Substitutions in a minibinder against a SPOR domain-containing protein

The target is a SPOR domain-containing protein from Hyphomicrobiaceae, possibly a single domain of it.

Target sequence: MATFTVQQGKRYRATIRLGWLEALATNELIASKLQAAGFAQVHVSGSGATREAEARWPNADTTGEMPSQIAEIAEIIDA

Starting minibinder: DDEEERGPLGFLRRMRRAQEDFERRAREIEREGGLSEAEERRRLRAAARSFARRALGSDMEAAILRTIDAYFAHKAQ

Computed backbone of the complex, before any changes:
Amino acid sequence: MATFTVQQGKRYRATIRLGWLEALATNELIASKLQAAGFAQVHVSGSGATREAEARWPNADTTGEMPSQIAEIAEIIDA
Amino acid sequence: DDEEERGPLGFLRRMRRAQEDFERRAREIEREGGLSEAEERRRLRAAARSFARRALGSDMEAAILRTIDAYFAHKAQ
């Protein structure tokens, strides 16, 4: 089981691949779930099975299990 | 192994588990054989409602039921 760590103050971008019923989730629902989990400055885009999410983790470093829907996740580097 | 997932992205894991449960029930319905289309639809609608409540929210129940009903409308052709 893969894990990932979100670090305090860092911003992340993830590609989310949803199953066919999961794809009924709106971007607003996904964003609200991310906000409830503790992410800030959340933006979700895309449609259907493929969504892109960007968010900042303002809390203490936290490690969690990587959901299978996450195809890619990376820290956003300022440019 | 619990239904509650911890961590920053736990909601996605819960959503996938709910979808896997729906897919398992859908396979069981198809494998049973001998069901009328109306009975098949009724059982799939119930499974889909359960997915929506667990994974999307009760406000999405109408949308998922429309998806199931459209699926059966295509099968009837």

All structures and binding effects described here are computational predictions, with no experimental measurements behind them.

The first variant, L9I, gives a predicted loss against the starting design. Binder L9 sits in the loop before helix 2 and rests against the target's F4, F39, P67 and I70. Isoleucine keeps the rest of this hydrophobic patch but loses F4, while binder L12 picks up target I16. The two side chains are equal in size, so the cost probably comes from shape, since isoleucine branches closer to the backbone. The starting design remains the parent, the best design so far and the basis for the next variant.

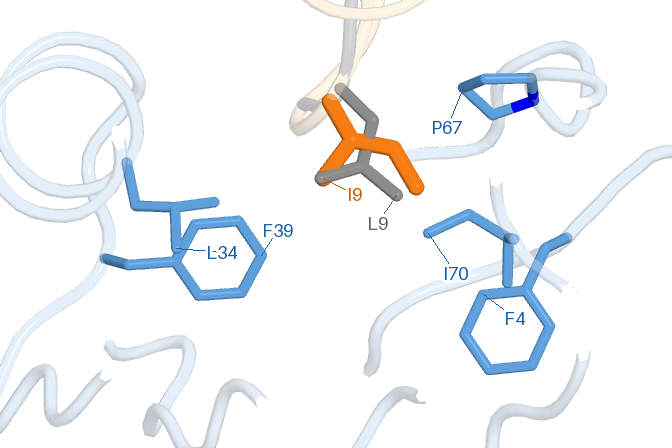
L9I among target F4, L34, F39, P67 and I70, with the old side chain in gray, the new one in orange and target residues in blue. Here and below, any dashes link polar atoms that lie close in one sampled model; the text follows the consensus of the predictions, so the two can differ.

T67V, in binder helix 4, is predicted to be helpful. Threonine lies against target W20, whereas valine, which has a methyl in place of the hydroxyl, lies against target L24. Elsewhere, binder Q19 gains packing with target L21, and binder E23 forms a hydrogen bond to W20. A fully nonpolar side chain plausibly suits this hydrophobic stretch of the target better. The variant becomes the parent.

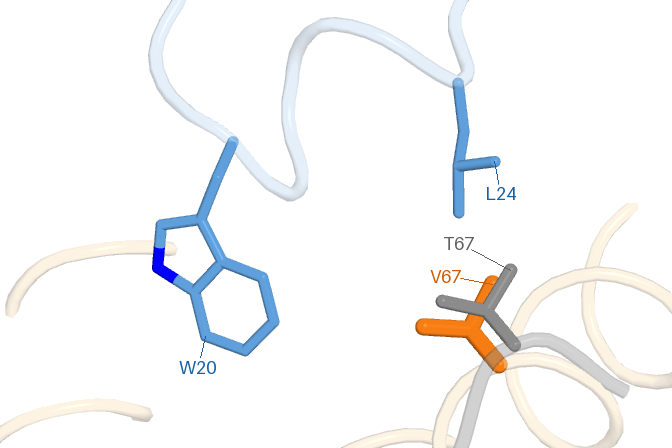
T67V with target W20 and L24.

L12E brings a large predicted loss. In the parent, L12 of binder helix 2 nestles against the target's P67, Q69 and I70 and makes a backbone hydrogen bond to Q69. The variant cannot be placed on the target with confidence, so its contacts are unknown. A likely cause is the cost of burying a carboxylate on a largely nonpolar surface. Leucine stays.

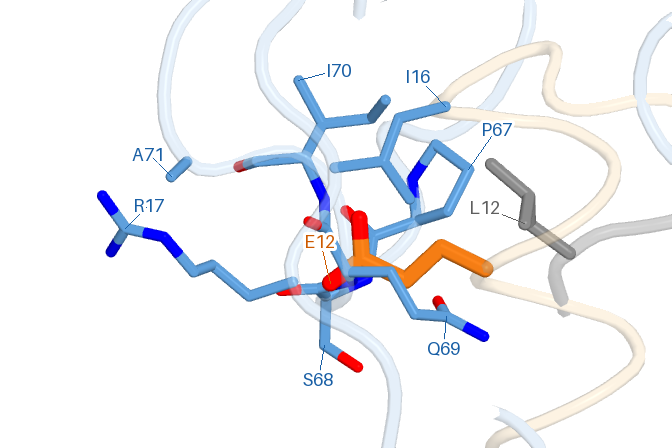
L12E, laid onto the parent's pose, with target I16, R17, P67, S68, Q69, I70 and A71.

V67L is predicted to be harmless, though it offers no advantage. The longer binder side chain trades target L24 for W20, the residue that threonine also touched. This suggests that nonpolar character matters more at position 67 than which of those neighbors it meets. The parent keeps valine.

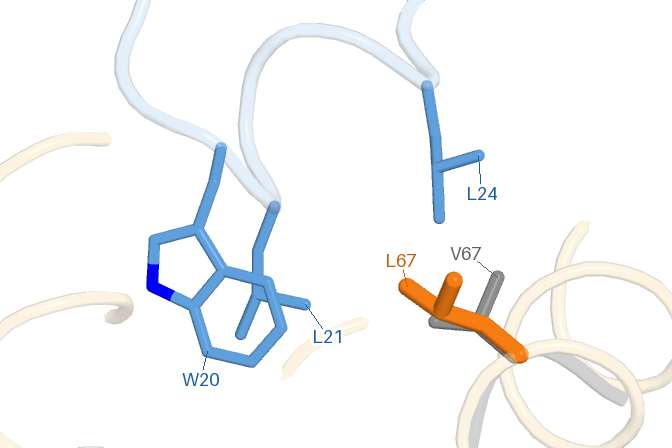
V67L with target W20, L21 and L24.

Together, L12I and F22D produce a large predicted loss, and no reliable bound arrangement emerges. Both positions lie in binder helix 2, where the parent's L12 meets the target's P67, Q69 and I70, and its F22 covers target W20 and L21. Isoleucine changes the branching at one hydrophobic site, while aspartate puts a short, charged group at the other. Either could be responsible, and neither is kept.

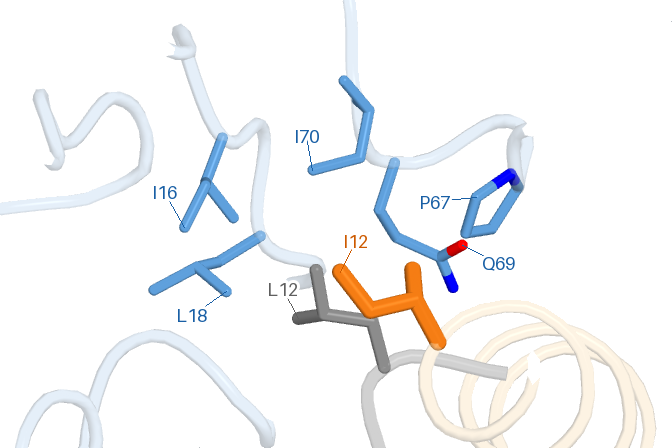
L12I, from the variant that also carries F22D, with target I16, L18, P67, Q69 and I70.

F11Y leaves predicted binding about where it was. Binder F11, in helix 2, lies along the target helix bearing I30, K33 and L34. Tyrosine keeps K33 but exchanges I30 and L34 for L29. Binder V67 gains target W20, while binder L9, L12 and Q19 lose their packing with target F39, Q69 and L21, respectively. The site appears to accept either aromatic ring despite these shifts, and the parent is unchanged.

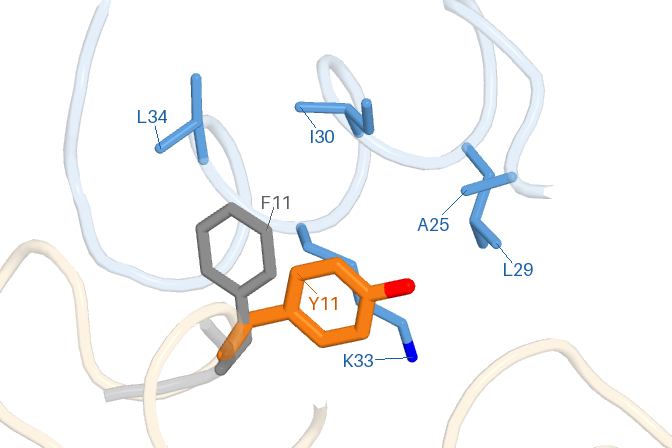
F11Y with target A25, L29, I30, K33 and L34.

L9V is predicted to be harmful. Valine in the binder loop still touches target P67 and I70 but no longer reaches F4 or F39. Farther away, binder Q19 and E23 lose their hydrogen bonds to target W20 and Q19 loses its packing with L21, although binder V67 gains W20. As with isoleucine, a side chain that branches early seems to fill this patch less well than leucine, which stays.

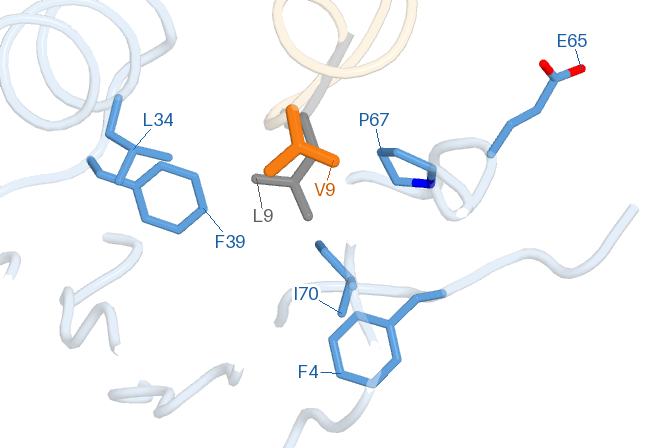
L9V with target F4, L34, F39, E65, P67 and I70.

With F22Q, the predicted loss is large. Binder F22 spans target W20 and L21, but glutamine keeps only L21. A flexible polar amide is probably a poor replacement for a flat hydrophobic ring beside a tryptophan and a leucine. The result makes F22D a plausible contributor to the earlier paired loss, without clearing L12I. The parent retains F22.

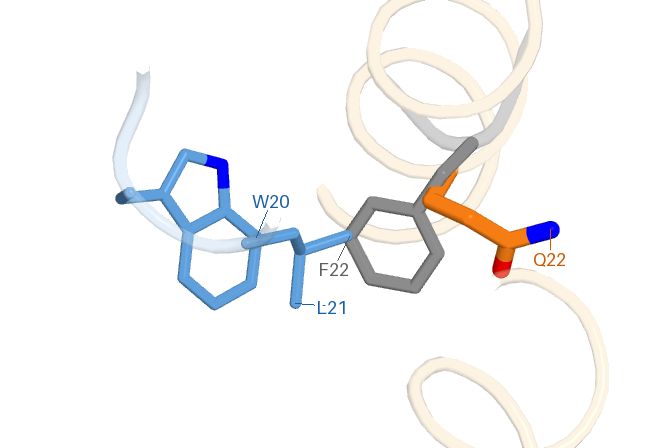
F22Q with target W20 and L21.

The combination of L9F and R16W is predicted to be very harmful. Phenylalanine at binder position 9 keeps target F4, P67 and I70, and exchanges F39 for I73. In binder helix 2, R16 forms a salt bridge with target E22, which tryptophan cannot make, although it preserves the backbone hydrogen bond to E22, the hydrogen bond to S68 and packing with Q69, and adds packing with S68. Binder Q19 and E23 also lose their hydrogen bonds to target W20, and Q19 its packing with L21. The missing charge pair is a reasonable suspect, but the two substitutions cannot be judged separately. Both are dropped.

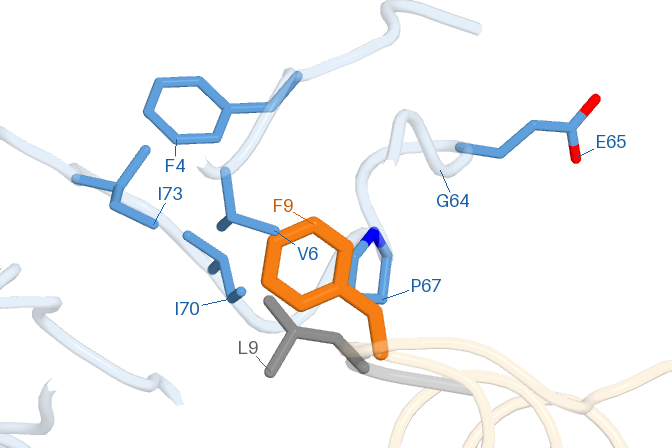
L9F, from the variant that also carries R16W, with target F4, V6, G64, E65, P67, I70 and I73.

Pairing D1S with Q19F yields a predicted gain. Neither aspartate nor serine at the binder's N-terminus holds a steady contact with the target. In helix 2, binder Q19 packs against target G19, L21 and E22 and hydrogen bonds to the backbone of W20, L21 and E22. Phenylalanine gives up those bonds but packs along the whole stretch from G19 to E22, now including W20, while binder L56 loses target L29. Broader nonpolar coverage is a plausible explanation, though Q19F is not tested apart from D1S. Both pass into the new parent.

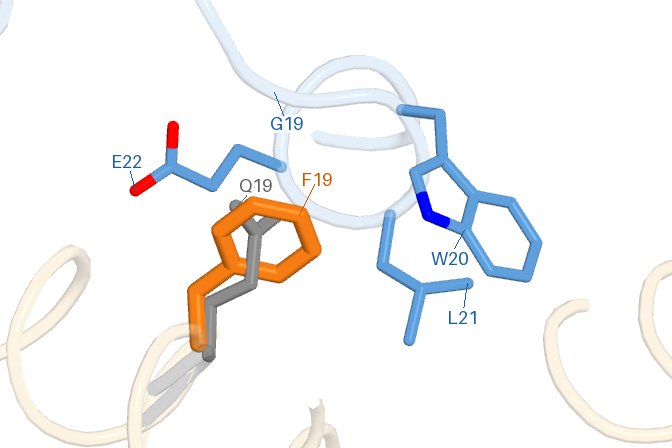
Q19F, from the variant that also carries D1S, with target G19, W20, L21 and E22.

F19N results in a predicted loss. Asparagine touches only target E22, leaving G19, W20 and L21, and binder R16 loses its backbone hydrogen bond to E22. With S1 held constant, this shows that the side chain at binder position 19 matters to the prediction. The short amide apparently supplies neither the ring's coverage nor glutamine's reach to the target backbone. F19 stays.

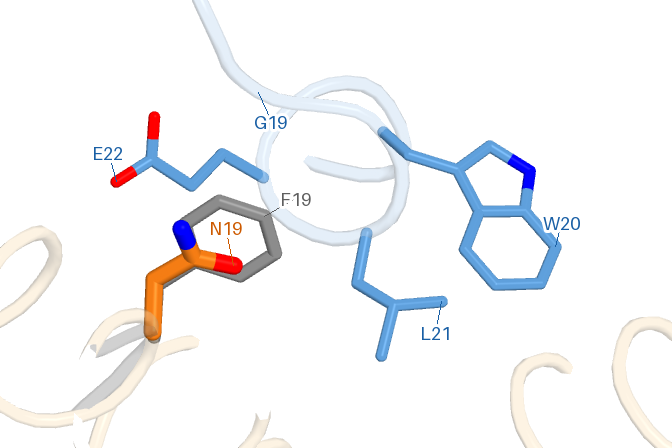
F19N with target G19, W20, L21 and E22.

M60E, in the binder loop between helices 3 and 4, is predicted to be helpful. Methionine touches target L24, whereas glutamate has no lasting contact with the target, so the contacts do not explain the gain. Glutamate may simply suit a solvent-exposed loop, but that is conjecture. This variant takes over as the parent.

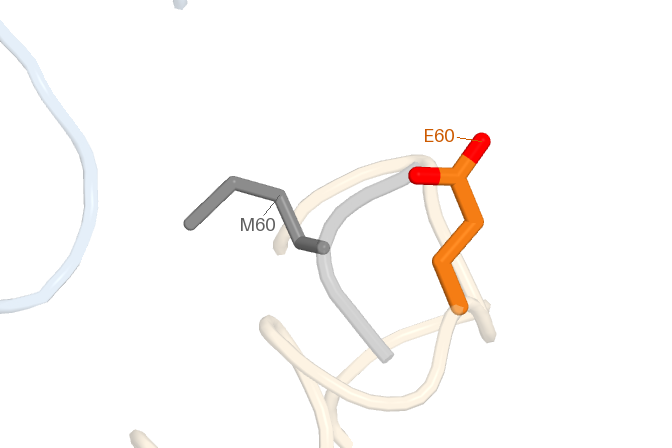
M60E, with the old binder laid onto the new pose and no target residue close enough to be drawn.

E4H makes no appreciable difference to predicted binding. Binder E4, in helix 1, sits near the like charge of target E65. Histidine removes that pairing and forms no steady contact of its own. Any repulsion is probably weak at this edge of the interface, and the parent keeps E4.

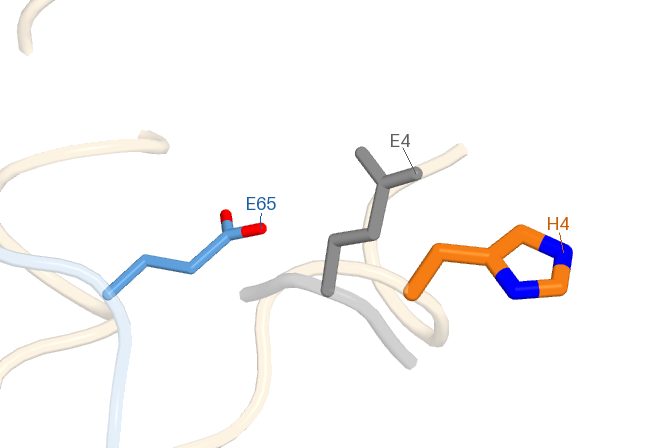
E4H with target E65.

L9E causes a large predicted loss. In the current parent, binder L9 rests on target F39, P67 and I70, and with glutamate there the complex has no trustworthy placement. Putting a charge into this hydrophobic patch is probably much more disruptive than changing the shape of a nonpolar side chain, as isoleucine and valine do. Leucine is retained.

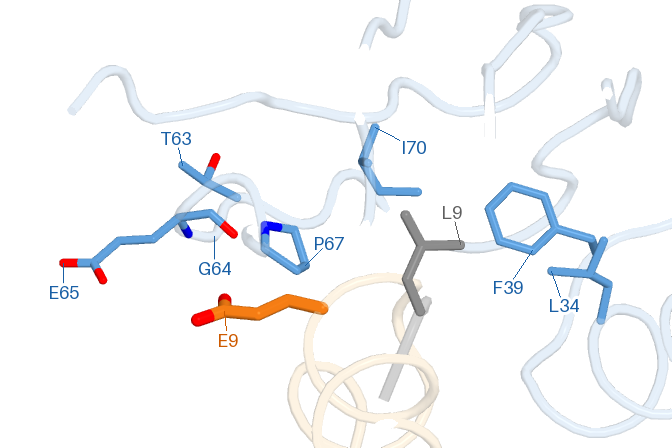
L9E with target L34, F39, T63, G64, E65, P67 and I70.

F51Y, in binder helix 3, is predicted to be harmless. Tyrosine preserves the ring's packing against target L21 and adds hydrogen bonds to the backbone of L21 and E22, while binder F22 regains contact with target W20. The new bonds bring no net benefit, perhaps because they only repay the cost of taking these polar groups out of water. The parent keeps F51.

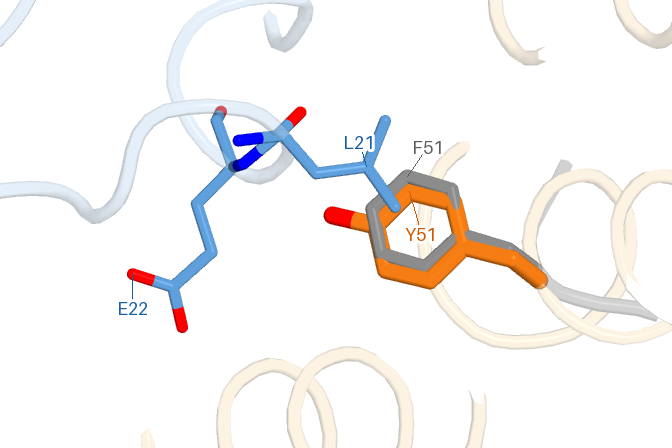
F51Y with target L21 and E22.

For F51P, the prediction is a large loss. Proline loses the contact with target L21 and makes no other steady one. Binder F19 also comes away from target G19 and W20, and binder V67 from L21. Proline removes the aromatic ring and lacks the backbone NH that a helix needs, so it may distort helix 3 and unsettle the neighboring contacts. It is not adopted.

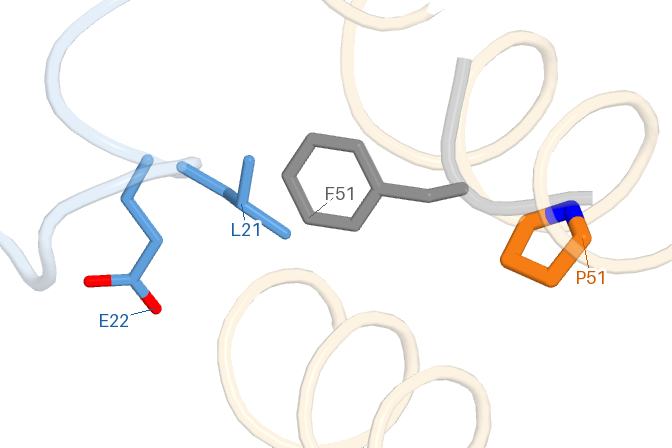
F51P with target L21 and E22.

R16T is predicted to be strongly harmful. Threonine keeps the backbone hydrogen bond to target E22 and forms a hydrogen bond to Q69, but loses the E22 salt bridge, the bond to S68 and the packing with Q69. Binder F11, E23 and L56 lose contacts with target I30, W20 and L24, respectively. New contacts from binder F22 to target W20, F51 to E22 and L56 to K33 do not compensate. The R16W variant also lacks the salt bridge, which supports the inference that arginine's charge and reach matter here. R16 stays.

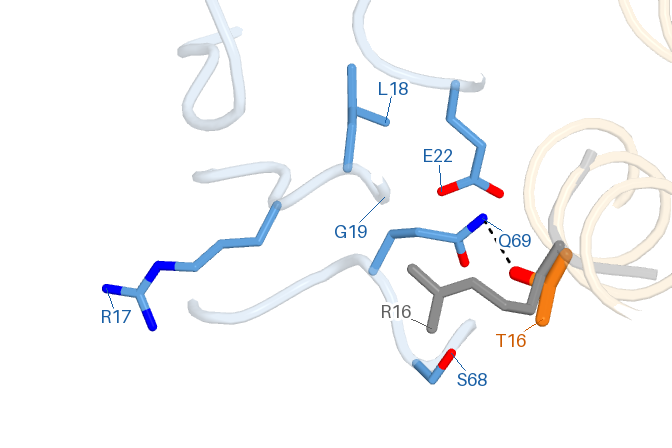
R16T with target R17, L18, G19, E22, S68 and Q69.

The best design overall is the parent carrying D1S, Q19F, M60E and T67V. It shows a large predicted gain over the starting design, and its interface is modelled with confidence.

Final minibinder: SDEEERGPLGFLRRMRRAFEDFERRAREIEREGGLSEAEERRRLRAAARSFARRALGSDEEAAILRVIDAYFAHKAQ

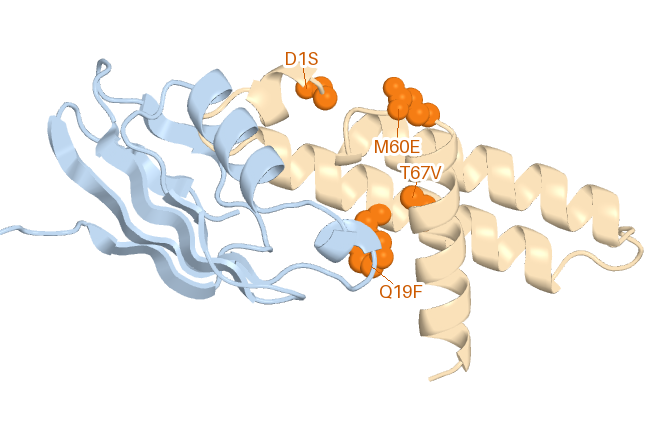
The whole final complex, with the target in pale blue, the binder in pale orange and the side chains that differ from the start as orange spheres.

The predictions favor a binder that covers two hydrophobic areas of this target and pairs a positive charge with target E22. On the area around target F39, P67 and I70, they favor leucine at binder positions 9 and 12. Glutamate is very costly at either, and isoleucine and valine both fall short at 9. Binder R16 is the preferred partner for target E22, S68 and Q69, and position 11 accepts phenylalanine or tyrosine beside target K33. Binder P8 and R13 also contact the target, the latter through a salt bridge with E65, but are untested.

Around target W20, L21 and L24, the predictions favor phenylalanine at binder positions 19 and 22, phenylalanine or tyrosine at 51, and valine or leucine at 67. Glutamate is preferred to methionine at loop position 60, for reasons the contacts leave open. The substitutions to avoid are charges in the hydrophobic patches, polar amides in place of F19 or F22, proline at 51, and loss of the arginine at 16. Adding hydrogen bonds at 51 or removing the like charge at 4 brings no predicted benefit.